# Substitutions in a minibinder against a Brevundimonas cupin domain-containing protein

Target, a cupin domain-containing protein from Brevundimonas: MMTAAEIIALLELQPLEGGGHHREIFRDPREVDGRSMGVTAYLLLEAGEVSAWHRVEATELWQYYDGAPLEMQIAGAVTVTATVGPGLTGDQQPQLAVPTGAWRTARSLGPWTLIGTTVAPGLNLGGGFALAPEDWSPA

Starting minibinder, 83 residues: MRRRLSPETKQRIIDGFAETSEQLLELNPDVDLDVAQALFEHSIRALAKLFPDDFGSPEVRARMRRGYAAVIERARERRRRRS

A model of the two together, with the target as the first chain:
Amino acid sequence: MMTAAEIIALLELQPLEGGGHHREIFRDPREVDGRSMGVTAYLLLEAGEVSAWHRVEATELWQYYDGAPLEMQIAGAVTVTATVGPGLTGDQQPQLAVPTGAWRTARSLGPWTLIGTTVAPGLNLGGGFALAPEDWSPA
Amino acid sequence: MRRRLSPETKQRIIDGFAETSEQLLELNPDVDLDVAQALFEHSIRALAKLFPDDFGSPEVRARMRRGYAAVIERARERRRRRS
Repeated sequence: MMTAAEIIALLELQPLEGGGHHREIFRDPREVDGRSMGVTAYLLLEAGEVSAWHRVEATELWQYYDGAPLEMQIAGAVTVTATVGPGLTGDQQPQLAVPTGAWRTARSLGPWTLIGTTVAPGLNLGGGFALAPEDWSPA
Repeated sequence: MRRRLSPETKQRIIDGFAETSEQLLELNPDVDLDVAQALFEHSIRALAKLFPDDFGSPEVRARMRRGYAAVIERARERRRRRS
């Protein structure tokens, strides 16, 4: 099994504000209102890294690729916990859709988890993405 | 070693891909369907790169493409009925 450092080097991942390492796989060159019409990316979270609570102004798909399962919390009318992973039990899902604007957080349940994210429309610096303040959680 | 997937895990990934692809189009009724197709295709290519033995074969990739093609066609039909 590869280490997180080896995966970061192999996939040329970069640190992400709010936690983890990330790199775009595909960015559609078509744009609407200054945002790409869609982006697919790698996201790596290591043990002890918690994706800060954040939200995006788009539906975002989270797909398991490799590593330990990933626990997500998704705030809505009620906050739900979901596990993204390869396991055959009914409590793991290999893919998960997060609704537009829903606050979410994620953490690896082991040394690391590698995820594919897909978002339409894409995220730009300064638009479509918001980090919560430190120590913030949904009410 | 986590290089090969069990048949059940592989099938769950295939089914989950189709289900979440449909959710994307339902939750984003105005998304350009050619863009959606490109996004789905690149997700399949990423799976094939990471798991070549499970998702690299032309047969498996064609099956997944037929899956998202059906999803896109259902979305296209819904849009025609709204207009």

The site lay across target strands bearing F26, Y42, T59, L61, Y65, Q95 and T118, bordered by loops containing L88, P94 and T100. All structures and binding effects here came from computation, not measurement. Each mutant was compared with the parent sequence, meaning the best design up to that point. Substitutions always refer to the binder.

## The binder helices and adjoining loops

With T9→S/R12→E, both in helix 1, computed binding went down. Neither the starting design nor this mutant could be placed reliably on the target, so contacts offered no explanation.

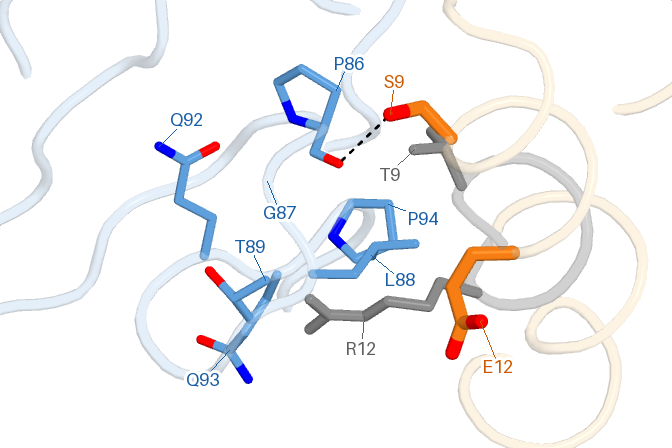
T9→S/R12→E near target P86, L88 and P94, with old side chains gray, new ones orange and target residues blue. Here and below, any dashes link polar atoms that lie close in one sampled model; the text follows the consensus of the predictions, so the two can differ.

The L24→F/A38→F mutant was expected to be a weaker binder. It added an aromatic ring to each of helices 1 and 2, but its position on the target remained uncertain.

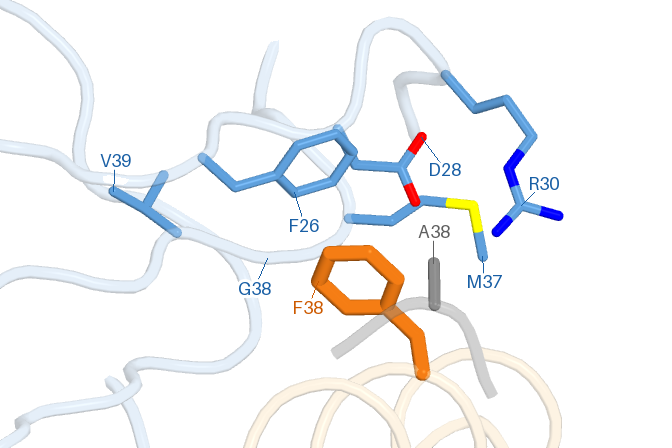
A38→F with target F26, D28, R30 and M37.

F17→I left predicted affinity about the same and was not kept. The smaller, branched side chain in helix 1 made only glancing contact with target Q95.

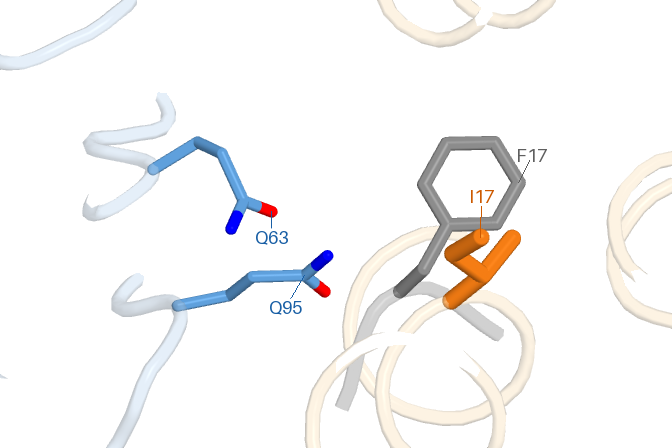
F17→I with target Q63 and Q95.

A46→L/F51→E was inferior by the score. It enlarged a helix 2 side chain and replaced an aromatic loop residue with an acid, but no dependable binding geometry emerged to show which mattered.

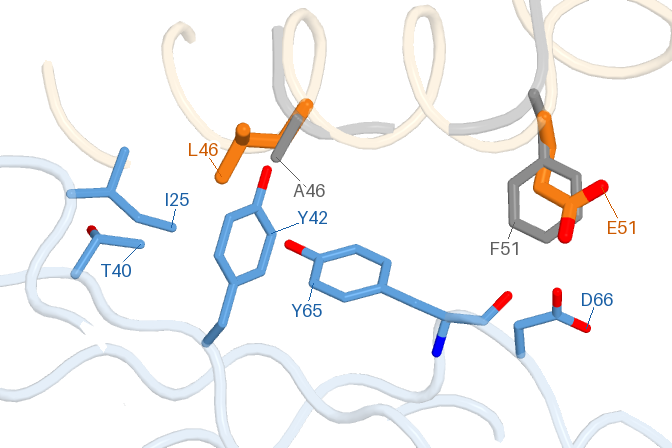
A46→L/F51→E with target I25, T40, Y42, Y65 and D66.

## The loop between helices 1 and 2

Predicted affinity fell with Q23→F/N28→G. Helix 1 gained a ring and the following loop lost a side chain, yet the binder still had no settled placement, leaving the cause unclear.

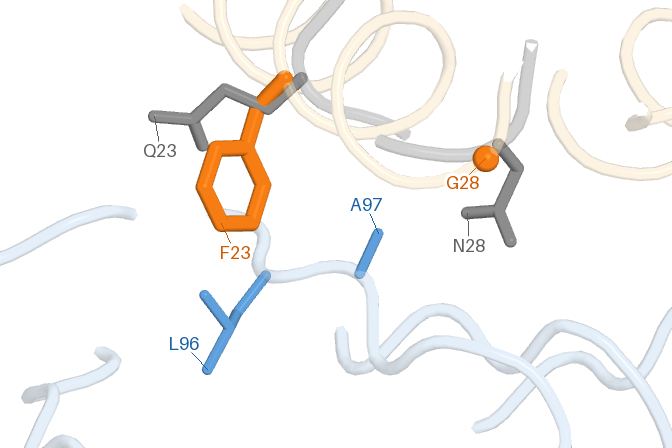
Q23→F/N28→G with target L96 and A97, the old binder overlaid on the new pose.

With N28→E, computed binding went up sharply, and this mutant became the parent sequence. The binder now had a defined pose, in which E28 lay against target T59 and hydrogen-bonded to its backbone and to the side chains of target T59 and T100. Glutamate reaches farther than asparagine, and its carboxylate can accept hydrogen bonds from both hydroxyls and backbone amides. That probably helped locate the loop at this polar edge of the site.

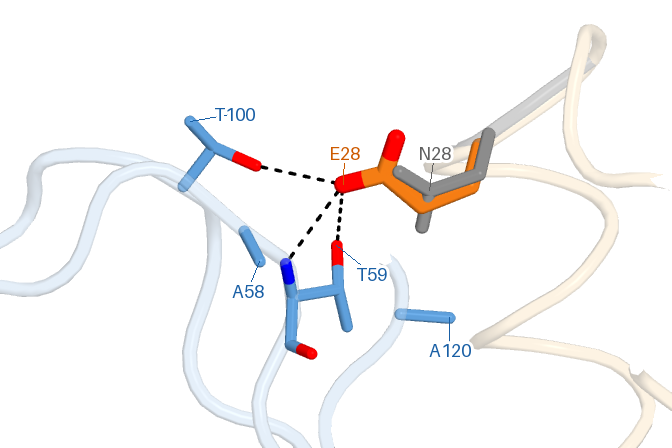
N28→E with target A58, T59, T100 and A120.

## Helix 2 and the target's strands

F40→Y/K49→E was expected to help and was carried forward. Neither helix 2 position touched the target consistently before or after. Elsewhere, binder F17 came against target Q95, binder A46 met target Y42, and binder S43 switched its hydrogen bond from target T118 to T40, while binder I13 loosened its hold on target P94 and Q95. The benefit of the added hydroxyl or the reversed charge was presumably indirect, and the two could not be separated.

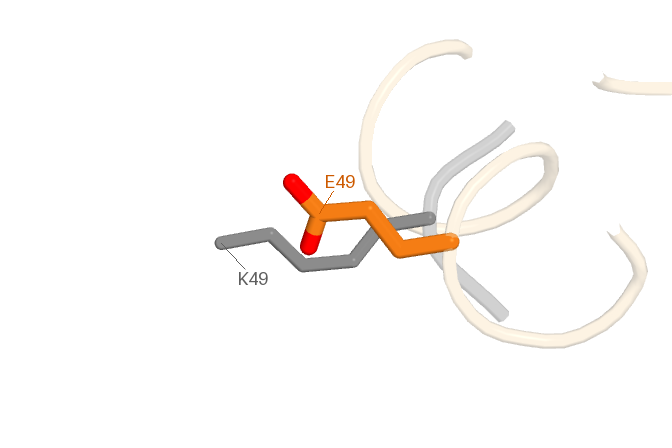
K49→E, with no target residue close enough to draw.

V31→I/H42→W/L50→D made little difference to computed binding and was set aside. The pose shifted, and binder loop residue 31 moved from target A120 to T59. The larger binder W42 kept the histidine's contact with target F26 and also reached D28 and G38. Binder D50 hydrogen-bonded to target Y42 and Y65, whereas leucine had rested against target Y65 and L114. Gains and losses may have cancelled.

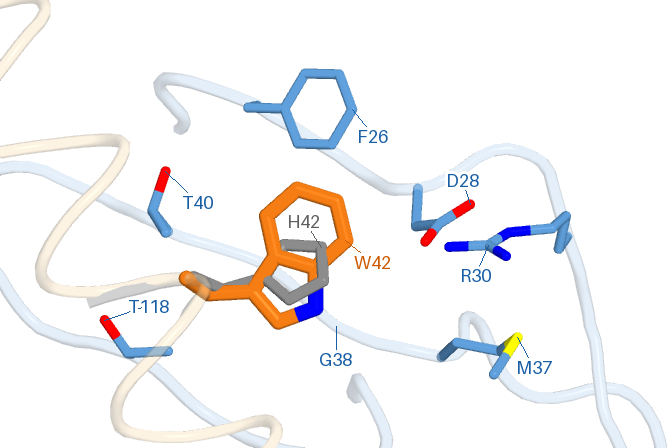
H42→W with target F26, D28 and G38, the old binder overlaid on the new pose.

For E8→K/A46→T, predicted affinity fell. Binder residue 8, in helix 1, still touched target L88 despite the charge reversal. Binder T46 stayed against target Y42 and Y65 but lost I25, and the hydrogen bond from binder S43 to target T40 disappeared. A β-branched threonine may have disturbed the seating of helix 2, although it was not tested alone.

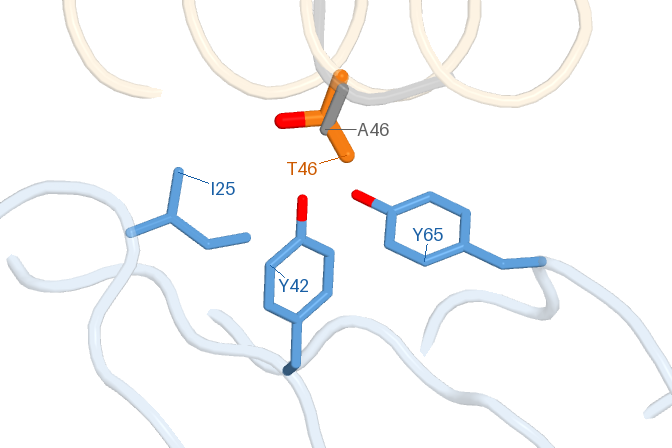
A46→T with target I25, Y42 and Y65.

R45→K was level with the parent sequence by the score and was not adopted. It preserved the positive charge at a helix 2 position where neither side chain made lasting contact with the target.

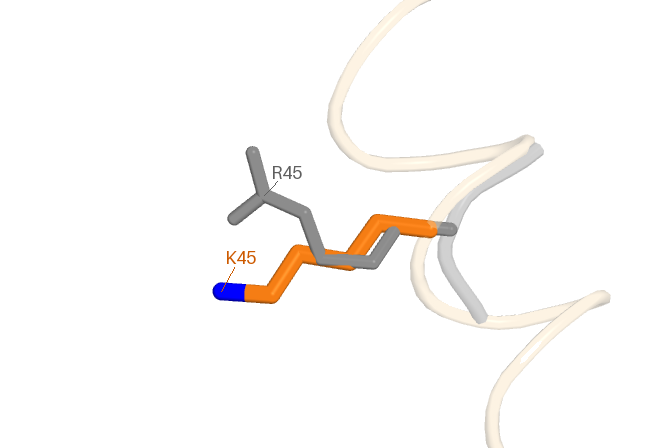
R45→K, with no target residue close enough to draw.

Predicted affinity rose greatly with I13→H/H42→L/R45→K, which became the parent sequence. In helix 1, I13 had only grazed target P94 and Q95, whereas H13 rested on the proline and made a backbone hydrogen bond to the glutamine. Binder residue 42 left target F26 for D28, G38 and T118, and binder K45 now lay against the F26 ring.

The pose shifted too, bringing binder L27 and E28 against target P99 while contacts such as binder F17 with target Q63 were lost. Since R45→K alone had been neutral, the gain probably required at least one of the other substitutions, perhaps by reseating both helices.

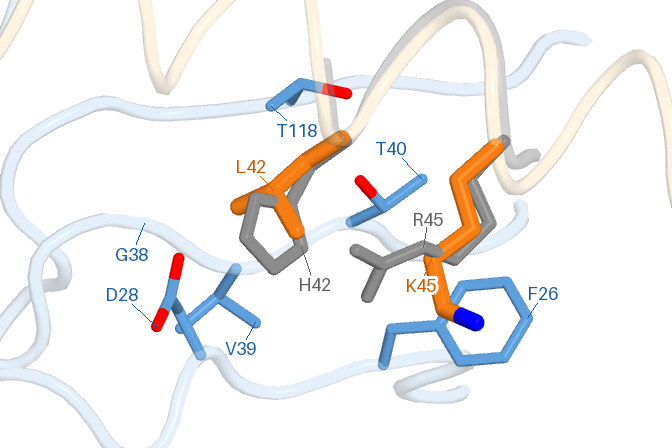
H42→L/R45→K with target F26, D28, G38 and T118, the old binder overlaid on the new pose.

Computed binding held steady with L50→Y, so the parent sequence stayed. Tyrosine kept the leucine's contacts with target Y42 and Y65 and added L114. However, binder M1 lost that same target leucine, and binder R3 lost its hydrogen bond to the backbone of target Y65. The larger ring seemed to trade contacts with the binder's own N terminus.

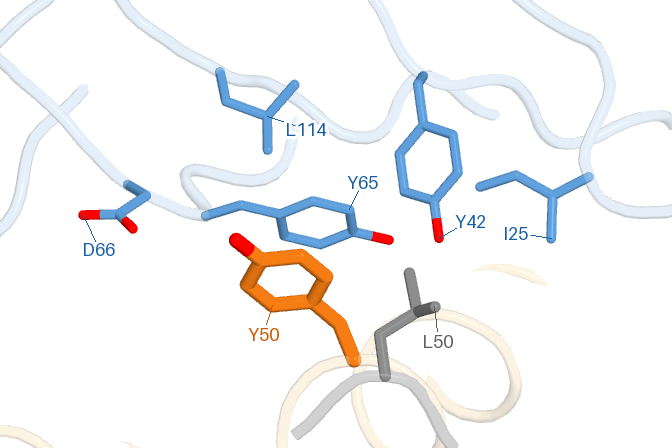
L50→Y with target Y42, Y65, D66 and L114.

## Helix 1 and the target loop around L88

E8→F was expected to hurt. The ring retained the glutamate's contact with target L88 and added G87, and helix 1 gained hydrogen bonds to the target backbone. Meanwhile, binder R3 lost its bond to target Y65, and binder L39 lost contact with target T59. A closer fit at this loop may have come at the expense of the fit elsewhere.

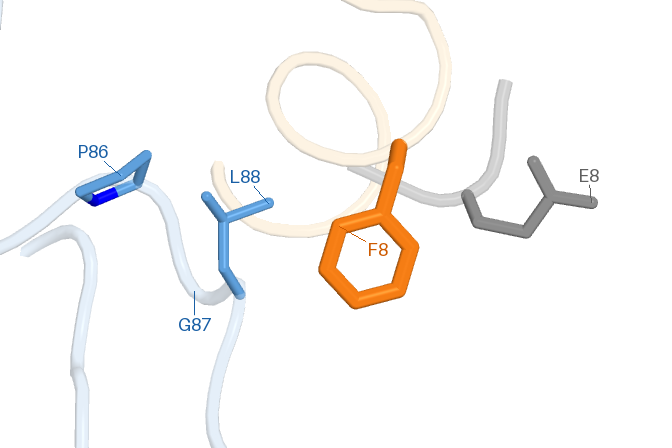
E8→F with target P86, G87 and L88.

The R12→H/F17→R/L50→V mutant was expected to be a much weaker binder. Binder R12 had lain along target L88 and P94 while hydrogen-bonding to the backbone of Q92; the shorter histidine kept the packing but not the bond. Binder R17 formed side-chain hydrogen bonds to target Q63 and Q95, but the backbone bonds from binder residues 13 and 17 to that Q95 were gone. Binder V50 still touched target Y42 and Y65. The helix 1 changes were plausible causes, though none was isolated.

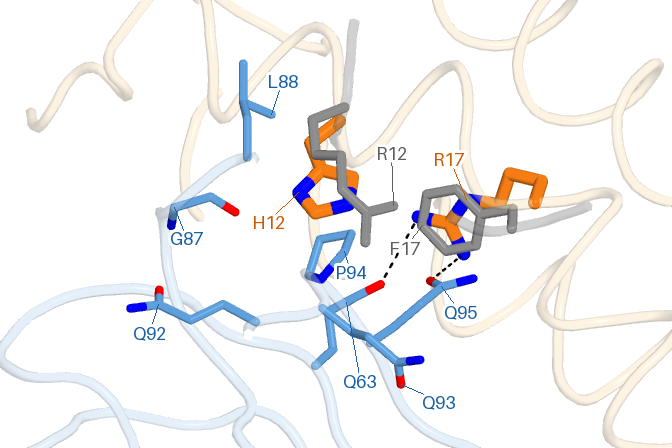
R12→H/F17→R with target Q63, L88, Q92, P94 and Q95.

Computed binding went down steeply with R12→D/D34→E. Binder D12 remained against target L88 and P94 but lacked the bond to the Q92 backbone, consistent with a short carboxylate being unable to replace arginine as a donor. In helix 2, residue 34 lost a marginal contact with target M37. Binder E8 also parted from target L88, and binder F17 lost its backbone bond to target Q95. Both recent mutants thus pointed toward arginine at position 12, with the caveat that each carried other changes.

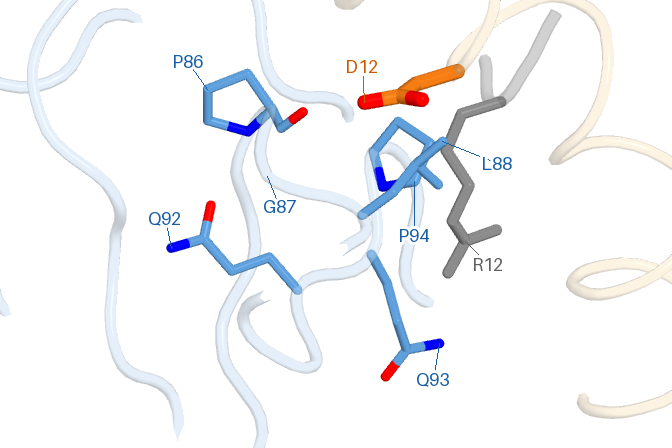
R12→D with target L88, Q92, Q93 and P94.

## The strand carrying target L61 and Y65, and its borders

L47→W was far inferior by the score. Both side chains at this helix 2 position contacted target Q63 and Y65, and binder T20 gained a contact with target L61. The contacts did not explain the drop, although the bulky indole may have fitted poorly in a space suited to leucine.

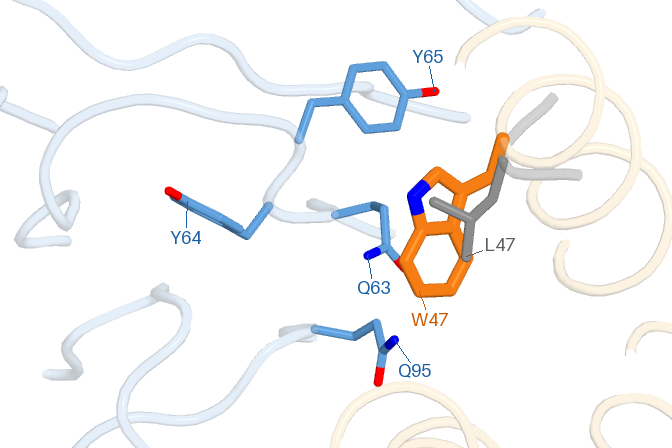
L47→W with target Q63, Y64, Y65 and Q95.

Predicted affinity was essentially unchanged by E28→D/A46→M, which was not retained. The shorter binder D28 still touched target P99 but lost the hydrogen bonds to T59 and T100. Binder M46 added target I25 to the alanine's contacts with F26 and T40, while the salt bridge from binder E41 to target R30 disappeared. Either the methionine compensated for the losses, or the loop's hydrogen bonds were dispensable in this parent sequence.

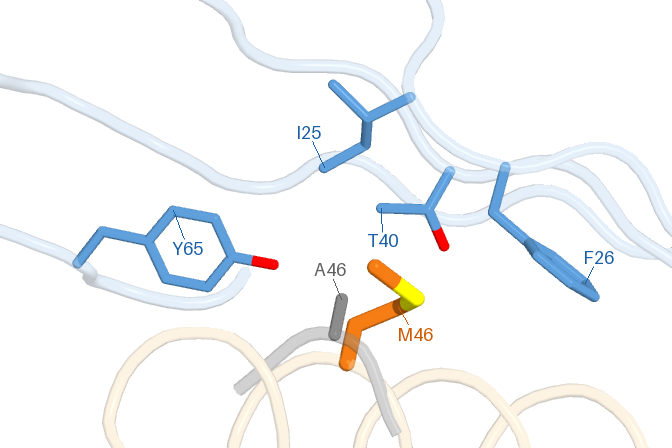
A46→M with target I25, F26, T40 and Y65.

L39→Y/L50→I was expected to hurt substantially. Binder L39 had nestled among target T59, E60, L61, T118, V119 and A120. Tyrosine gained a hydrogen bond to the backbone of target L61 but lost T118 and V119, while binder I50 kept the leucine's partners. Binder R3 and F17 also lost their hydrogen bonds to the target. The likelier cause was a long, flat ring fitting poorly where a compact aliphatic group had bridged two strands, though a contribution from I50 could not be excluded.

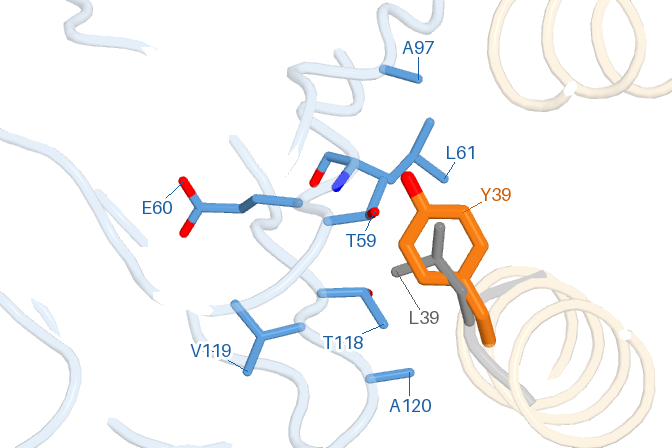
L39→Y with target T59, L61, T118, V119 and A120.

With M1→G, predicted affinity fell sharply. The binder's N-terminal methionine had rested on target D66 and L114, whereas glycine made no persistent contact. The pose shifted, and binder R3 exchanged its bond to the backbone of target Y65 for a salt bridge with target E6. Binder E8 lost target L88, and binder R12 lost its bond to target Q92. The methionine therefore appeared to help hold this end of the binder in register.

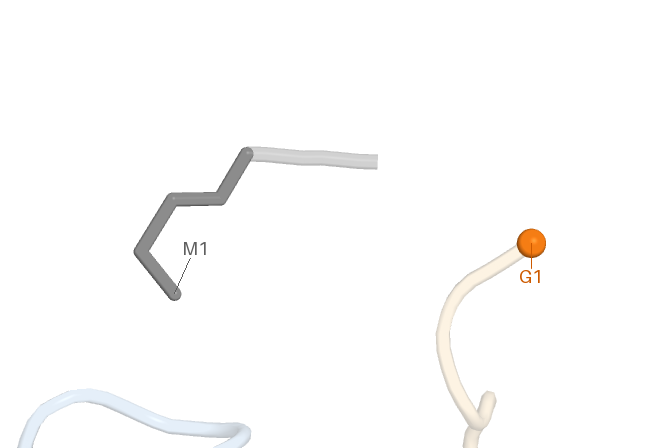
M1→G, with the old binder overlaid on the new pose and no target residue close enough to draw.

## The whole interface

The best design carried I13→H/N28→E/F40→Y/H42→L/R45→K/K49→E. It had a confidently predicted interface and was far superior to the starting design by the score.

Its sequence was: MRRRLSPETKQRHIDGFAETSEQLLELEPDVDLDVAQALYELSIKALAELFPDDFGSPEVRARMRRGYAAVIERARERRRRRS

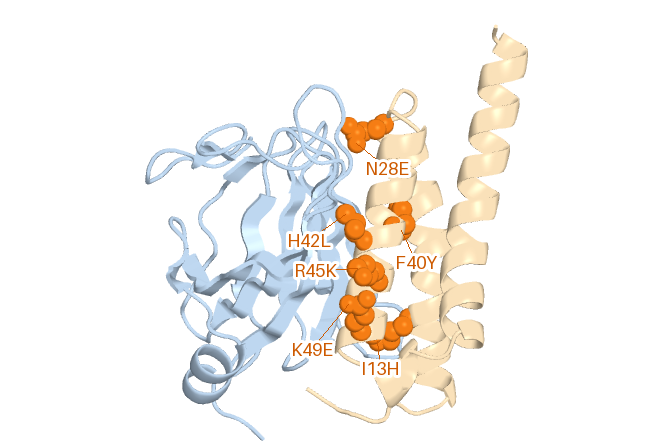
The final complex, with the target pale blue, the binder pale orange and side chains that differ from the start shown as orange spheres.

The predictions favored moderately sized hydrophobic side chains against the target's strands: binder L39 between target L61 and T118, binder L47 on target Q63 and Y65, and binder M1 on target D66 and L114. At the edges, they favored long polar side chains, with binder E28 accepting hydrogen bonds from target T59 and T100, and binder R12 donating one to the backbone of target Q92. N28→E was the only gain traced to a single substitution, though aspartate was tolerated there alongside A46→M. Binder H13 and F17 lay along target P94 and Q95, binder L42 against target G38 and T118, and binder K45 on target F26. The benefits of binder H13, L42 and K45, like those of Y40 and E49, were seen only in combination.

Binder position 50 tolerated tyrosine without a predicted gain. The predictions disfavored glycine at binder position 1, phenylalanine at 8 and tryptophan at 47 and, less certainly, tyrosine at 39 or replacement of R12. Overall, they favored keeping both helices and the N terminus seated together over adding bulk or hydrogen bonds at any one spot.